Student: The target is a phosphopantetheine-binding protein from Actinomycetes: MDISPPPTEHELRAVIAPALGIEPALIEPDANLVLLGLSSLEIMRLVSRWRKARVPVQFDELVAAPTLNGWLAHFASLAPAVPGDAGAV

The starting antibody Fv, numbered sequentially along each chain, is: VH: EVQLVQSGAEVKKPGASVKVSCKASGYSDRAHFDHWVRQAPGQGLEWIGGIRTKAGKTFYRRKFQGRVTMTADTSTSTVYMELSSLRSEDTAVYYCARLVLVVPEQPVYWGQGTLVTVSS VL: DVQVTQSPSSLSASVGDRVTITCRSSQSDLDIIAYKQLSWYLHKPGKAPQLLIYEVSKRASGVPDRFSGSGSGTDFTLTISSLQPEDFATYYCQQQYKLGQTFGQGTKVEIK

This is the structural model for those sequences.
Amino acid sequence: MDISPPPTEHELRAVIAPALGIEPALIEPDANLVLLGLSSLEIMRLVSRWRKARVPVQFDELVAAPTLNGWLAHFASLAPAVPGDAGAV
Amino acid sequence: EVQLVQSGAEVKKPGASVKVSCKASGYSDRAHFDHWVRQAPGQGLEWIGGIRTKAGKTFYRRKFQGRVTMTADTSTSTVYMELSSLRSEDTAVYYCARLVLVVPEQPVYWGQGTLVTVSS
Amino acid sequence: DVQVTQSPSSLSASVGDRVTITCRSSQSDLDIIAYKQLSWYLHKPGKAPQLLIYEVSKRASGVPDRFSGSGSGTDFTLTISSLQPEDFATYYCQQQYKLGQTFGQGTKVEIK
């Protein structure tokens, strides 16, 4: 079974920036994306898209650390078991 | 650390406008949301609106839409709130505040307040 | 519009008392993560408001550990475990949604 790798920082910036109205390169890595204006609906849509691509992202983890760095760390925590088919926790 | 220093007290007639300034000192190039809160005599705190850095995007409470304009001058590190068509119920102390948009902390800085008195 | 209702509007207490203030957010205007954007402020006459609690239960820097926040859904609580002389003030909960903000009407804590 083939799955998409987790998004890179560049890809995350590209999907988040339109919702925030900020140029992708200007999003600070530790800025609170929810306070910047990212809604729960927008996060749920991203989670749905990533889960369809067999990346077992957890909504609660994204909300708990709602920064680019926090999201990248969550995606990295899924990687030890090859994304999408083995023990992603 | 950031200090916010507001312009001095104002006395205005009904129907006039007031423009209150809020100058930030101290270093910060972090994303932030500068917003305004007022307290009329004997009343609670009332949020008016704010302006987000990086794009200058404004957010106004519906009650104030059409009467309030918030702007930022990045060259002087100063934000402004202008309230037009003043009425006696706009008499209040107006505070600026800066919310630094980071985790895990959420630093908030407040100005000293500006008394705006609207009287005939 | 998010509406926020505090209870009680005022209370009298002595130094050393445990004080509890509640806050309820309207259910019609919130998405599921907006419940977590609930803060508590302390305000004294002639001074700027002071943030005590953010994200429901997180204590702001420099705030004593006698202040705690809790809650879920639409119901939130600020607790002062042992009231000190400097704690007599008006307390506000504040709900944030997409940078929009709503304060409760306030709870005045007075010395008995």
């Amino acid at each position: 079974m083939d799955i998409s790798p987790p998004p890179t920082e560049h890809e995350l910036r590209a999907v988040i920036a339109p919702a925030l109205g900020i140029e992708p390169a200007l999003i600070e890595p530790d800025a609170n994306l929810v306070l910047l204006g990212l809604s729960s609906l927008e996060i749920m849509r991203l989670v749905s898209r990533w889960r369809k691509a067999r990346v077992p992202v957890q909504f609660d983890e994204l909300v708990a650390a709602p920064t680019l760095n926090g999201w990248l760390a969550h995606f990295a925590s899924l990687a030890p078991a090859v994304p999408g088919d083995a023990g992603a926790v | 650390e950031v200090q916010l220093v507001q312009s001095g007290a104002e006395v205005k007639k009904p129907g006039a406008s007031v423009k209150v300034s809020c100058k930030a000192s101290g270093y910060s190039d972090r994303a932030h949301f500068d917003h305004w809160v007022r307290q009329a005599p004997g009343q609670g705190l009332e949020w008016i609106g704010g302006i987000r850095t990086k794009a200058g995007k404004t957010f106004y409470r519906r009650k104030f839409q059409g009467r309030v304009t918030m702007t930022a001058d990045t060259s002087t590190s100063t934000v402004y709130m202008e309230l037009s068509s003043l009425r006696s119920e706009d008499t209040a102390v107006y505070y600026c505040a800066r919310l630094v948009l980071v985790v895990p902390e959420q630093p908030v800085y407040w100005g000293q307040g500006t008394l705006v008195t609207v009287s005939s | 519009d998010v509406q926020v209702t505090q209870s009680p509007s005022s209370l009298s207490a002595s130094v050393g008392d445990r004080v509890t203030i509640t806050c309820r957010s309207s259910q019609s205007d919130l998405d599921i993560i907006a419940y977590k954007q609930l803060s508590w402020y302390l305000h004294k006459p002639g001074k700027a408001p002071q943030l005590l609690i953010y994200e429901v239960s997180k204590r702001a820097s420099g705030v004593p550990d006698r202040f705690s926040g809790s809650g879920s859904g639409t119901d939130f609580t600020l607790t002062i475990s042992s009231l000190q002389p400097e704690d007599f003030a008006t307390y506000y909960c504040q709900q944030q949604y997409k940078l929009g903000q709503t304060f409760g009407q306030g709870t005045k804590v007075e010395i008995k």

Tutor: All structures and binding effects here are predicted by computation rather than measured.

Student: Does binding get worse or better with VL D31N?

Tutor: Most likely neither, so the start remains the incumbent, our best design so far. In CDR-L1, Asp31 hydrogen-bonds to the target's Ser40 and rests against it. Neutral Asn keeps the packing and bonds to that serine's backbone, suggesting the charge is dispensable.

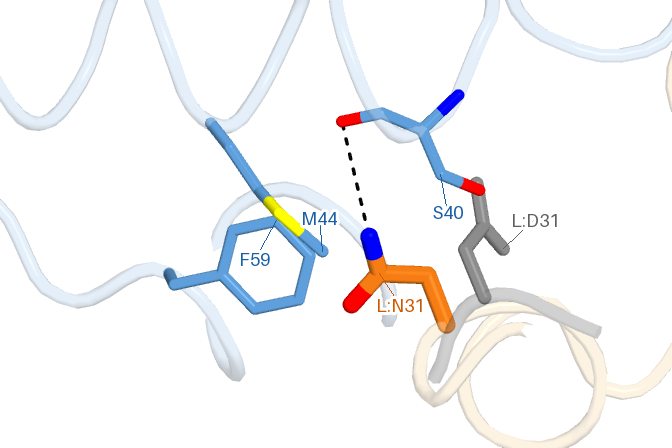
VL D31N near target Ser40, Met44 and Phe59, with the old binder overlaid on the new pose, the old side chain gray, the new orange and target residues blue. Dashes in these pictures mark polar contacts in a single prediction; the discussion ignores those that don't recur across predictions.

Student: Tell me if VL I33V compromises binding.

Tutor: No, predicted binding is intact, and the incumbent stays. Though a carbon shorter, Val in this CDR-L1 position still reaches the target's Val34, Ser40 and Val63.

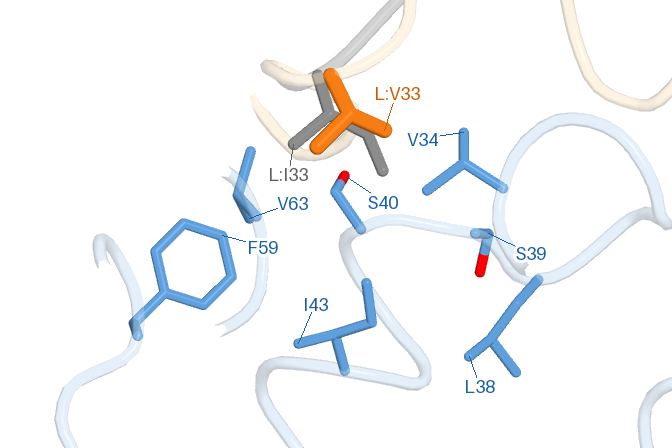
VL I33V with target residues including Val34, Ser40 and Val63.

Student: VH R30N/R52F: good idea or bad?

Tutor: Neither, really. Modelled binding holds steady, and the pair is left behind. In CDR-H1, Asn30 gives up arginine's salt bridges to target Glu28 and Asp30. In CDR-H2, Phe52 loses hydrogen bonds to the target backbone at Leu20 and Leu36, but lies against Ile22 and Leu36. Hydrophobic contact may offset the polar losses.

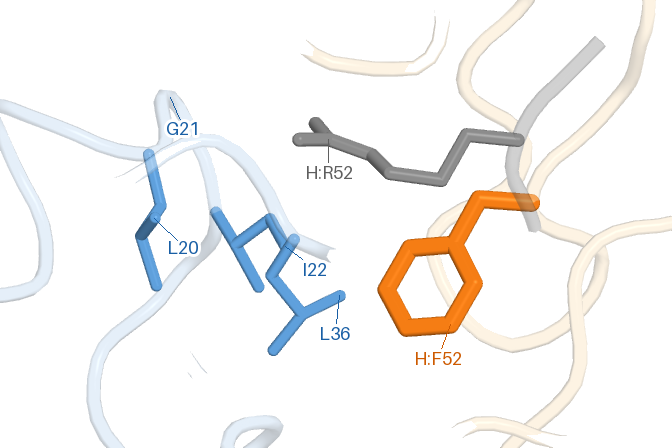
VH R52F beside target Leu20, Gly21, Ile22 and Leu36.

Student: Which direction does affinity move with VH V103W?

Tutor: Sharply upward in the predictions, making this the incumbent. Val103 in CDR-H3 shares a backbone hydrogen bond with target Asp30 and touches Asn32 and Thr67. Trp keeps all that and extends to target Ala65 and Pro66. Its broad ring probably covers loop surface that valine cannot reach.

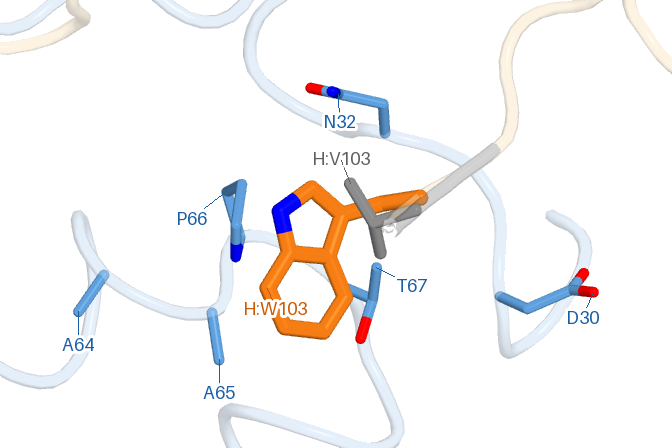
VH V103W with target Asp30, Asn32 and Ala64 through Thr67.

Student: Is binding worse or better with VH R52K?

Tutor: Worse, the predictions say, so Arg stays. Lys retains the charge and the contact with target Ile22, but loses the hydrogen bonds to the Leu20 and Leu36 backbone. Its single amine apparently cannot stand in for arginine's branched tip, and it adds no packing of its own.

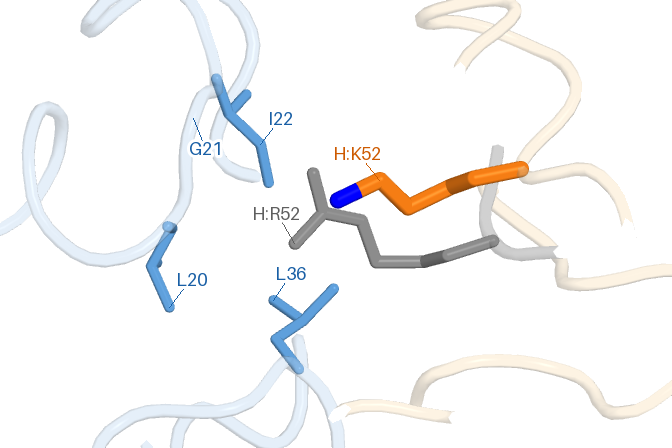
VH R52K beside target Leu20, Ile22 and Leu36.

Student: Does VH L101F compromise binding?

Tutor: No, computed binding is about the same, and the incumbent keeps Leu. Both side chains lie against target Leu35 and Leu36 from CDR-H3. Phe loses a backbone hydrogen bond with target Asn32, perhaps balanced by new CDR-L1 contacts with target Ser39, Ser40 and Phe59.

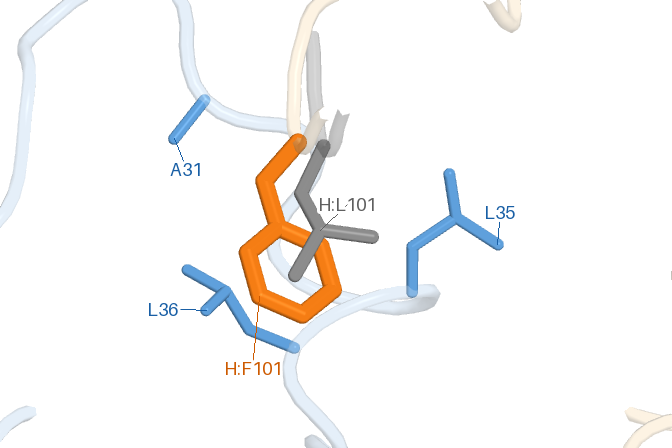
VH L101F near target Ala31, Leu35 and Leu36.

Student: Is VH R30Y/A55N a good idea or a bad one?

Tutor: Predicted binding drops, so neither substitution is kept. VH Tyr30 only grazes target Glu28 and Asp30, losing the salt bridge to the latter. Asn55 in CDR-H2, like Ala, hardly reaches target Gly21. VH Arg52 and Trp103 also lose hydrogen bonding. The missing charge is a plausible cause, but this step cannot separate the substitutions.

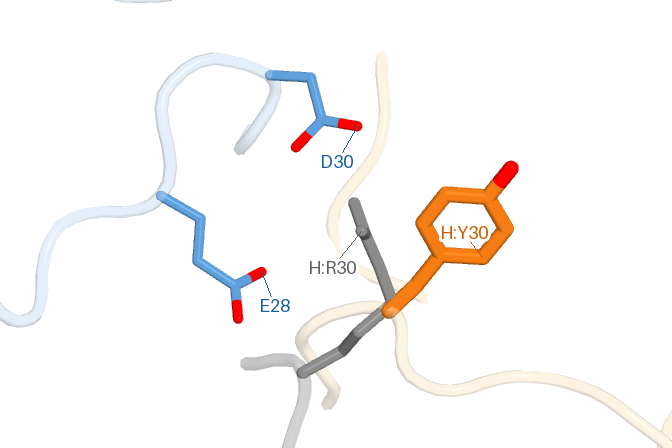
VH R30Y beside target Glu28 and Asp30.

Student: Which way does affinity go with VH V102S/Q106L?

Tutor: Downward, as modelled, and the incumbent stands. Before and after, these CDR-H3 residues merely brush the target, position 102 around Asp30 to Asn32 and position 106 at Leu35. The contacts don't explain the decline.

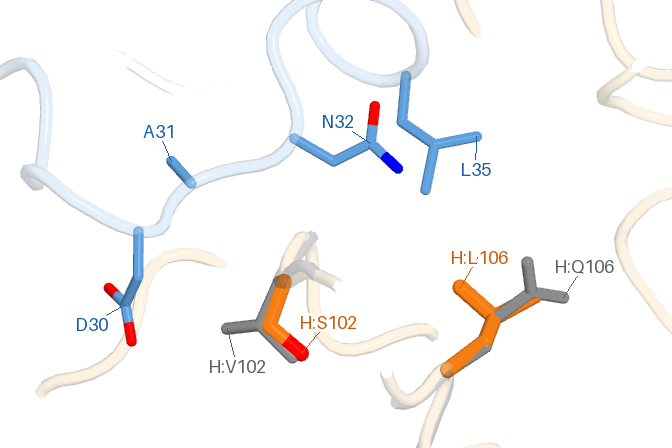
VH V102S/Q106L with target Asp30, Ala31, Asn32 and Leu35.

Student: Does binding get worse or better with VH R30E/VL D31L?

Tutor: Far worse, by prediction, so both are dropped. VH Glu30 loses the salt bridge to target Asp30, and that acidic patch may repel it. VL Leu31 has no polar side chain, and the hydrogen bonds to target Ser40 disappear. The binder also shifts on the target, and neither substitution can be blamed alone.

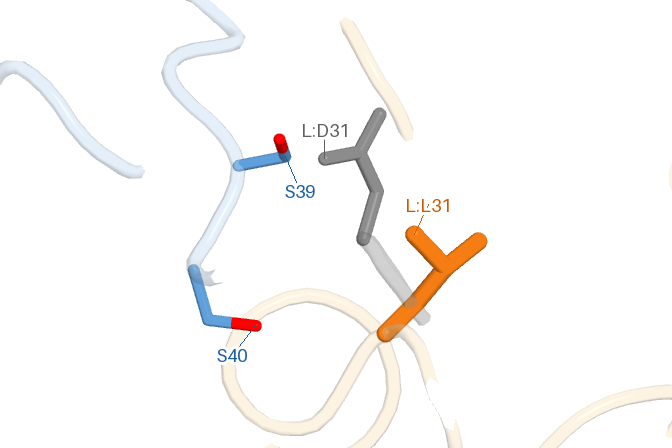
VL D31L near target Ser39 and Ser40, with the old binder overlaid on the new pose.

Student: Tell me whether VL Q37Y compromises binding.

Tutor: It doesn't; it strengthens predicted binding and joins the incumbent. Gln37 in CDR-L1 only skims target Val34 and Leu35, whereas Tyr settles against both. An aromatic ring probably suits this hydrophobic helical surface better than an amide. Nearby, VL Ile32 gains contact with target Met44 and Phe59.

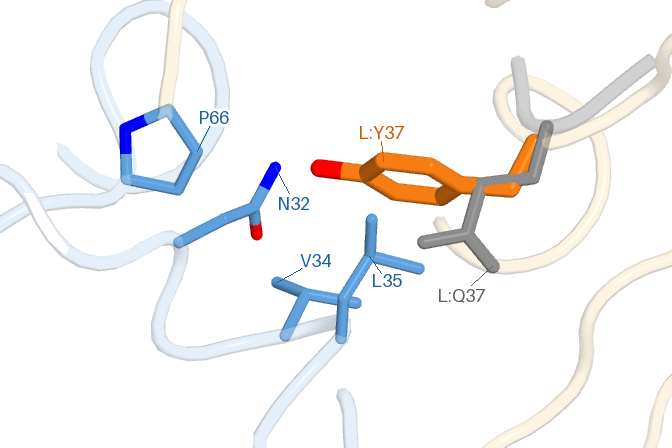
VL Q37Y with target Asn32, Val34, Leu35 and Pro66.

Student: VH V102A: good or bad for binding?

Tutor: Binding is expected to drop, so Val stays. Either residue touches the target only lightly near Asp30 and Asn32. With Ala, however, VH Ala31 and Arg52 lose their hydrogen bonds to the target. Since the Ser variant also fares worse, Val may help support the surrounding loops.

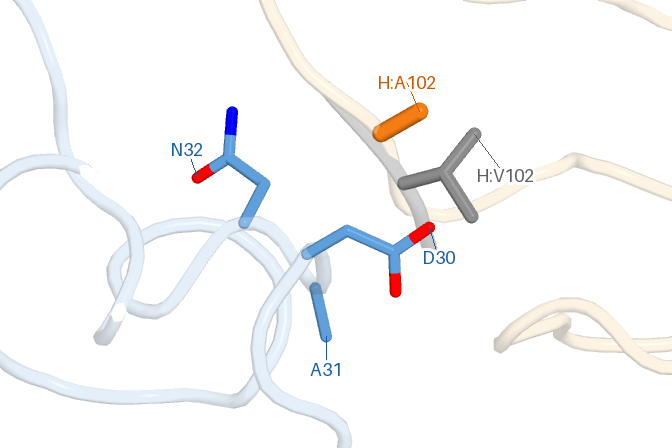
VH V102A near target Asp30, Ala31 and Asn32.

Student: Where does affinity move with VH A31L/R52I?

Tutor: Upward, as computed, and both enter the incumbent. In CDR-H1, Leu31 keeps the backbone hydrogen bond to target Glu28 and adds packing against Glu28 and Leu36. VH Ile52 loses arginine's hydrogen bonds and scarcely meets the target, but its neighbours rearrange: VH Lys54 moves from target Ile22 to Leu26, VH Ala55 meets Ile22, and VH Lys57 bonds to the Leu20 backbone. These gains may outweigh the loss, though credit belongs to the pair.

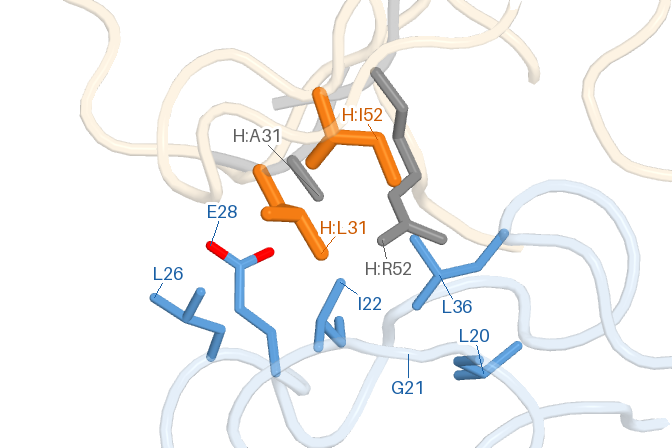
VH A31L/R52I with target residues including Leu20, Ile22, Leu26, Glu28 and Leu36.

Student: Is binding worse or better with VH E105K?

Tutor: Neither, in the predictions, so the incumbent is unchanged. This CDR-H3 position makes no lasting target contact as Glu or Lys, which probably explains why reversing its charge matters little.

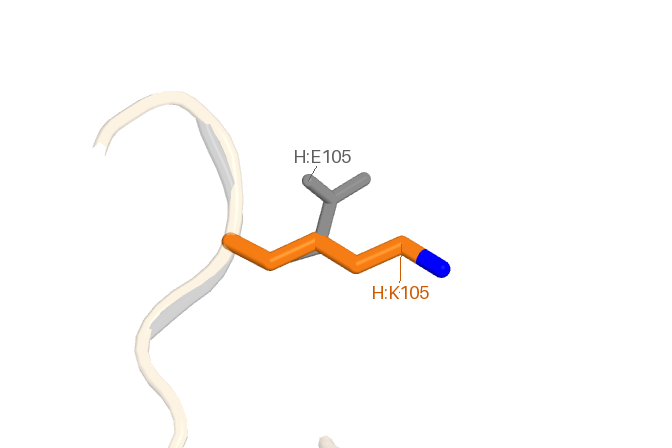
VH E105K, with no target residue close enough to draw.

Student: Does VL L99P compromise binding?

Tutor: Yes, modelled binding is compromised, and Leu stays. In CDR-L3 it rests on target Leu36, which Pro only grazes. VL Tyr37 also loses a hydrogen bond to target Asn32. Proline's shorter reach and constrained backbone could both contribute.

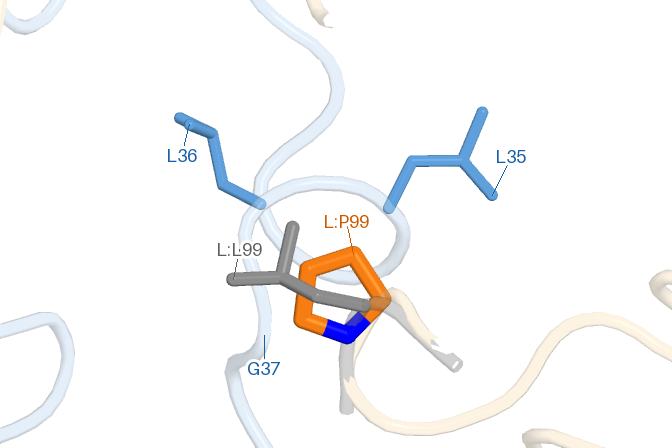
VL L99P near target Leu35, Leu36 and Gly37.

Student: VH R30K: good idea or bad?

Tutor: Neither, really. Predicted binding holds steady, and the incumbent keeps Arg. Arg pairs with both target Glu28 and Asp30, while Lys keeps only the Asp30 salt bridge, which appears sufficient.

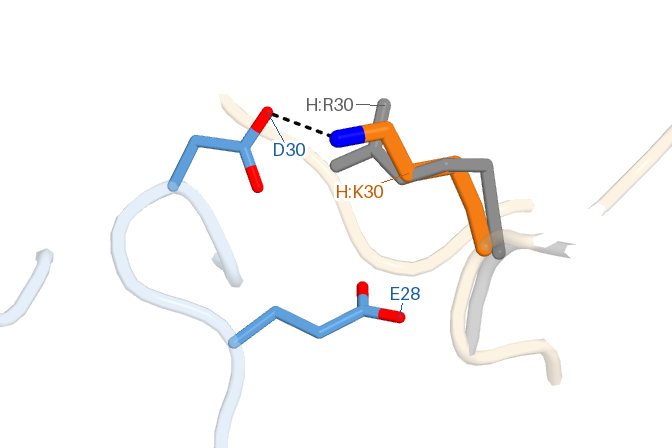
VH R30K beside target Glu28 and Asp30.

Student: Which design ranks best overall?

Tutor: The one carrying VH A31L/R52I/V103W and VL Q37Y, predicted to bind far better than the start: VH: EVQLVQSGAEVKKPGASVKVSCKASGYSDRLHFDHWVRQAPGQGLEWIGGIITKAGKTFYRRKFQGRVTMTADTSTSTVYMELSSLRSEDTAVYYCARLVLVWPEQPVYWGQGTLVTVSS VL: DVQVTQSPSSLSASVGDRVTITCRSSQSDLDIIAYKYLSWYLHKPGKAPQLLIYEVSKRASGVPDRFSGSGSGTDFTLTISSLQPEDFATYYCQQQYKLGQTFGQGTKVEIK

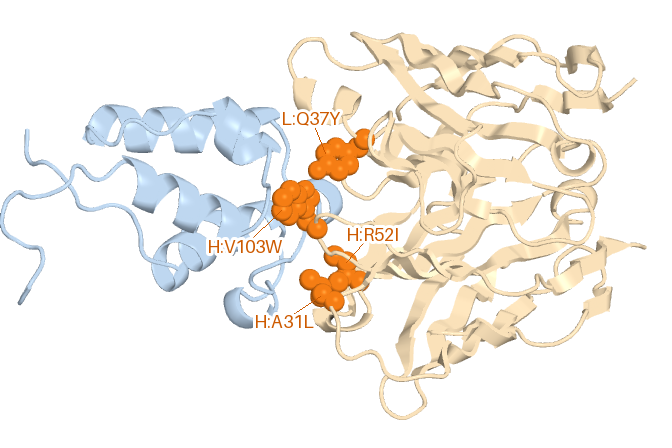
The final complex, with the target pale blue, the binder pale orange and side chains that differ from the start as orange spheres.

Student: What does this target want from a binder?

Tutor: The predictions favor broad hydrophobic packing supported by polar contacts. The clearest gains are aromatic: VH Trp103 over the target's Ala65 to Thr67 loop, and VL Tyr37 against target Val34 and Leu35. VH Leu101 and VL Leu99 cover the target's Leu35 and Leu36 patch, while VL Ile32 and Ile33 reach its Phe59. Phe is tolerated at VH 101, as is Val at VL 33, and VH Leu31 and Ile52 are favored together.

For polar contacts, they favor Asp or Asn at VL 31, facing target Ser40, and Arg or Lys at VH 30, facing target Glu28 and Asp30, although Asn is tolerated there alongside VH Phe52.

They disfavor Lys at VH 52, shrinking VH Val102, and Pro at VL 99. The largest predicted loss comes from placing an acid at VH 30 while removing the hydrogen bonding at VL 31.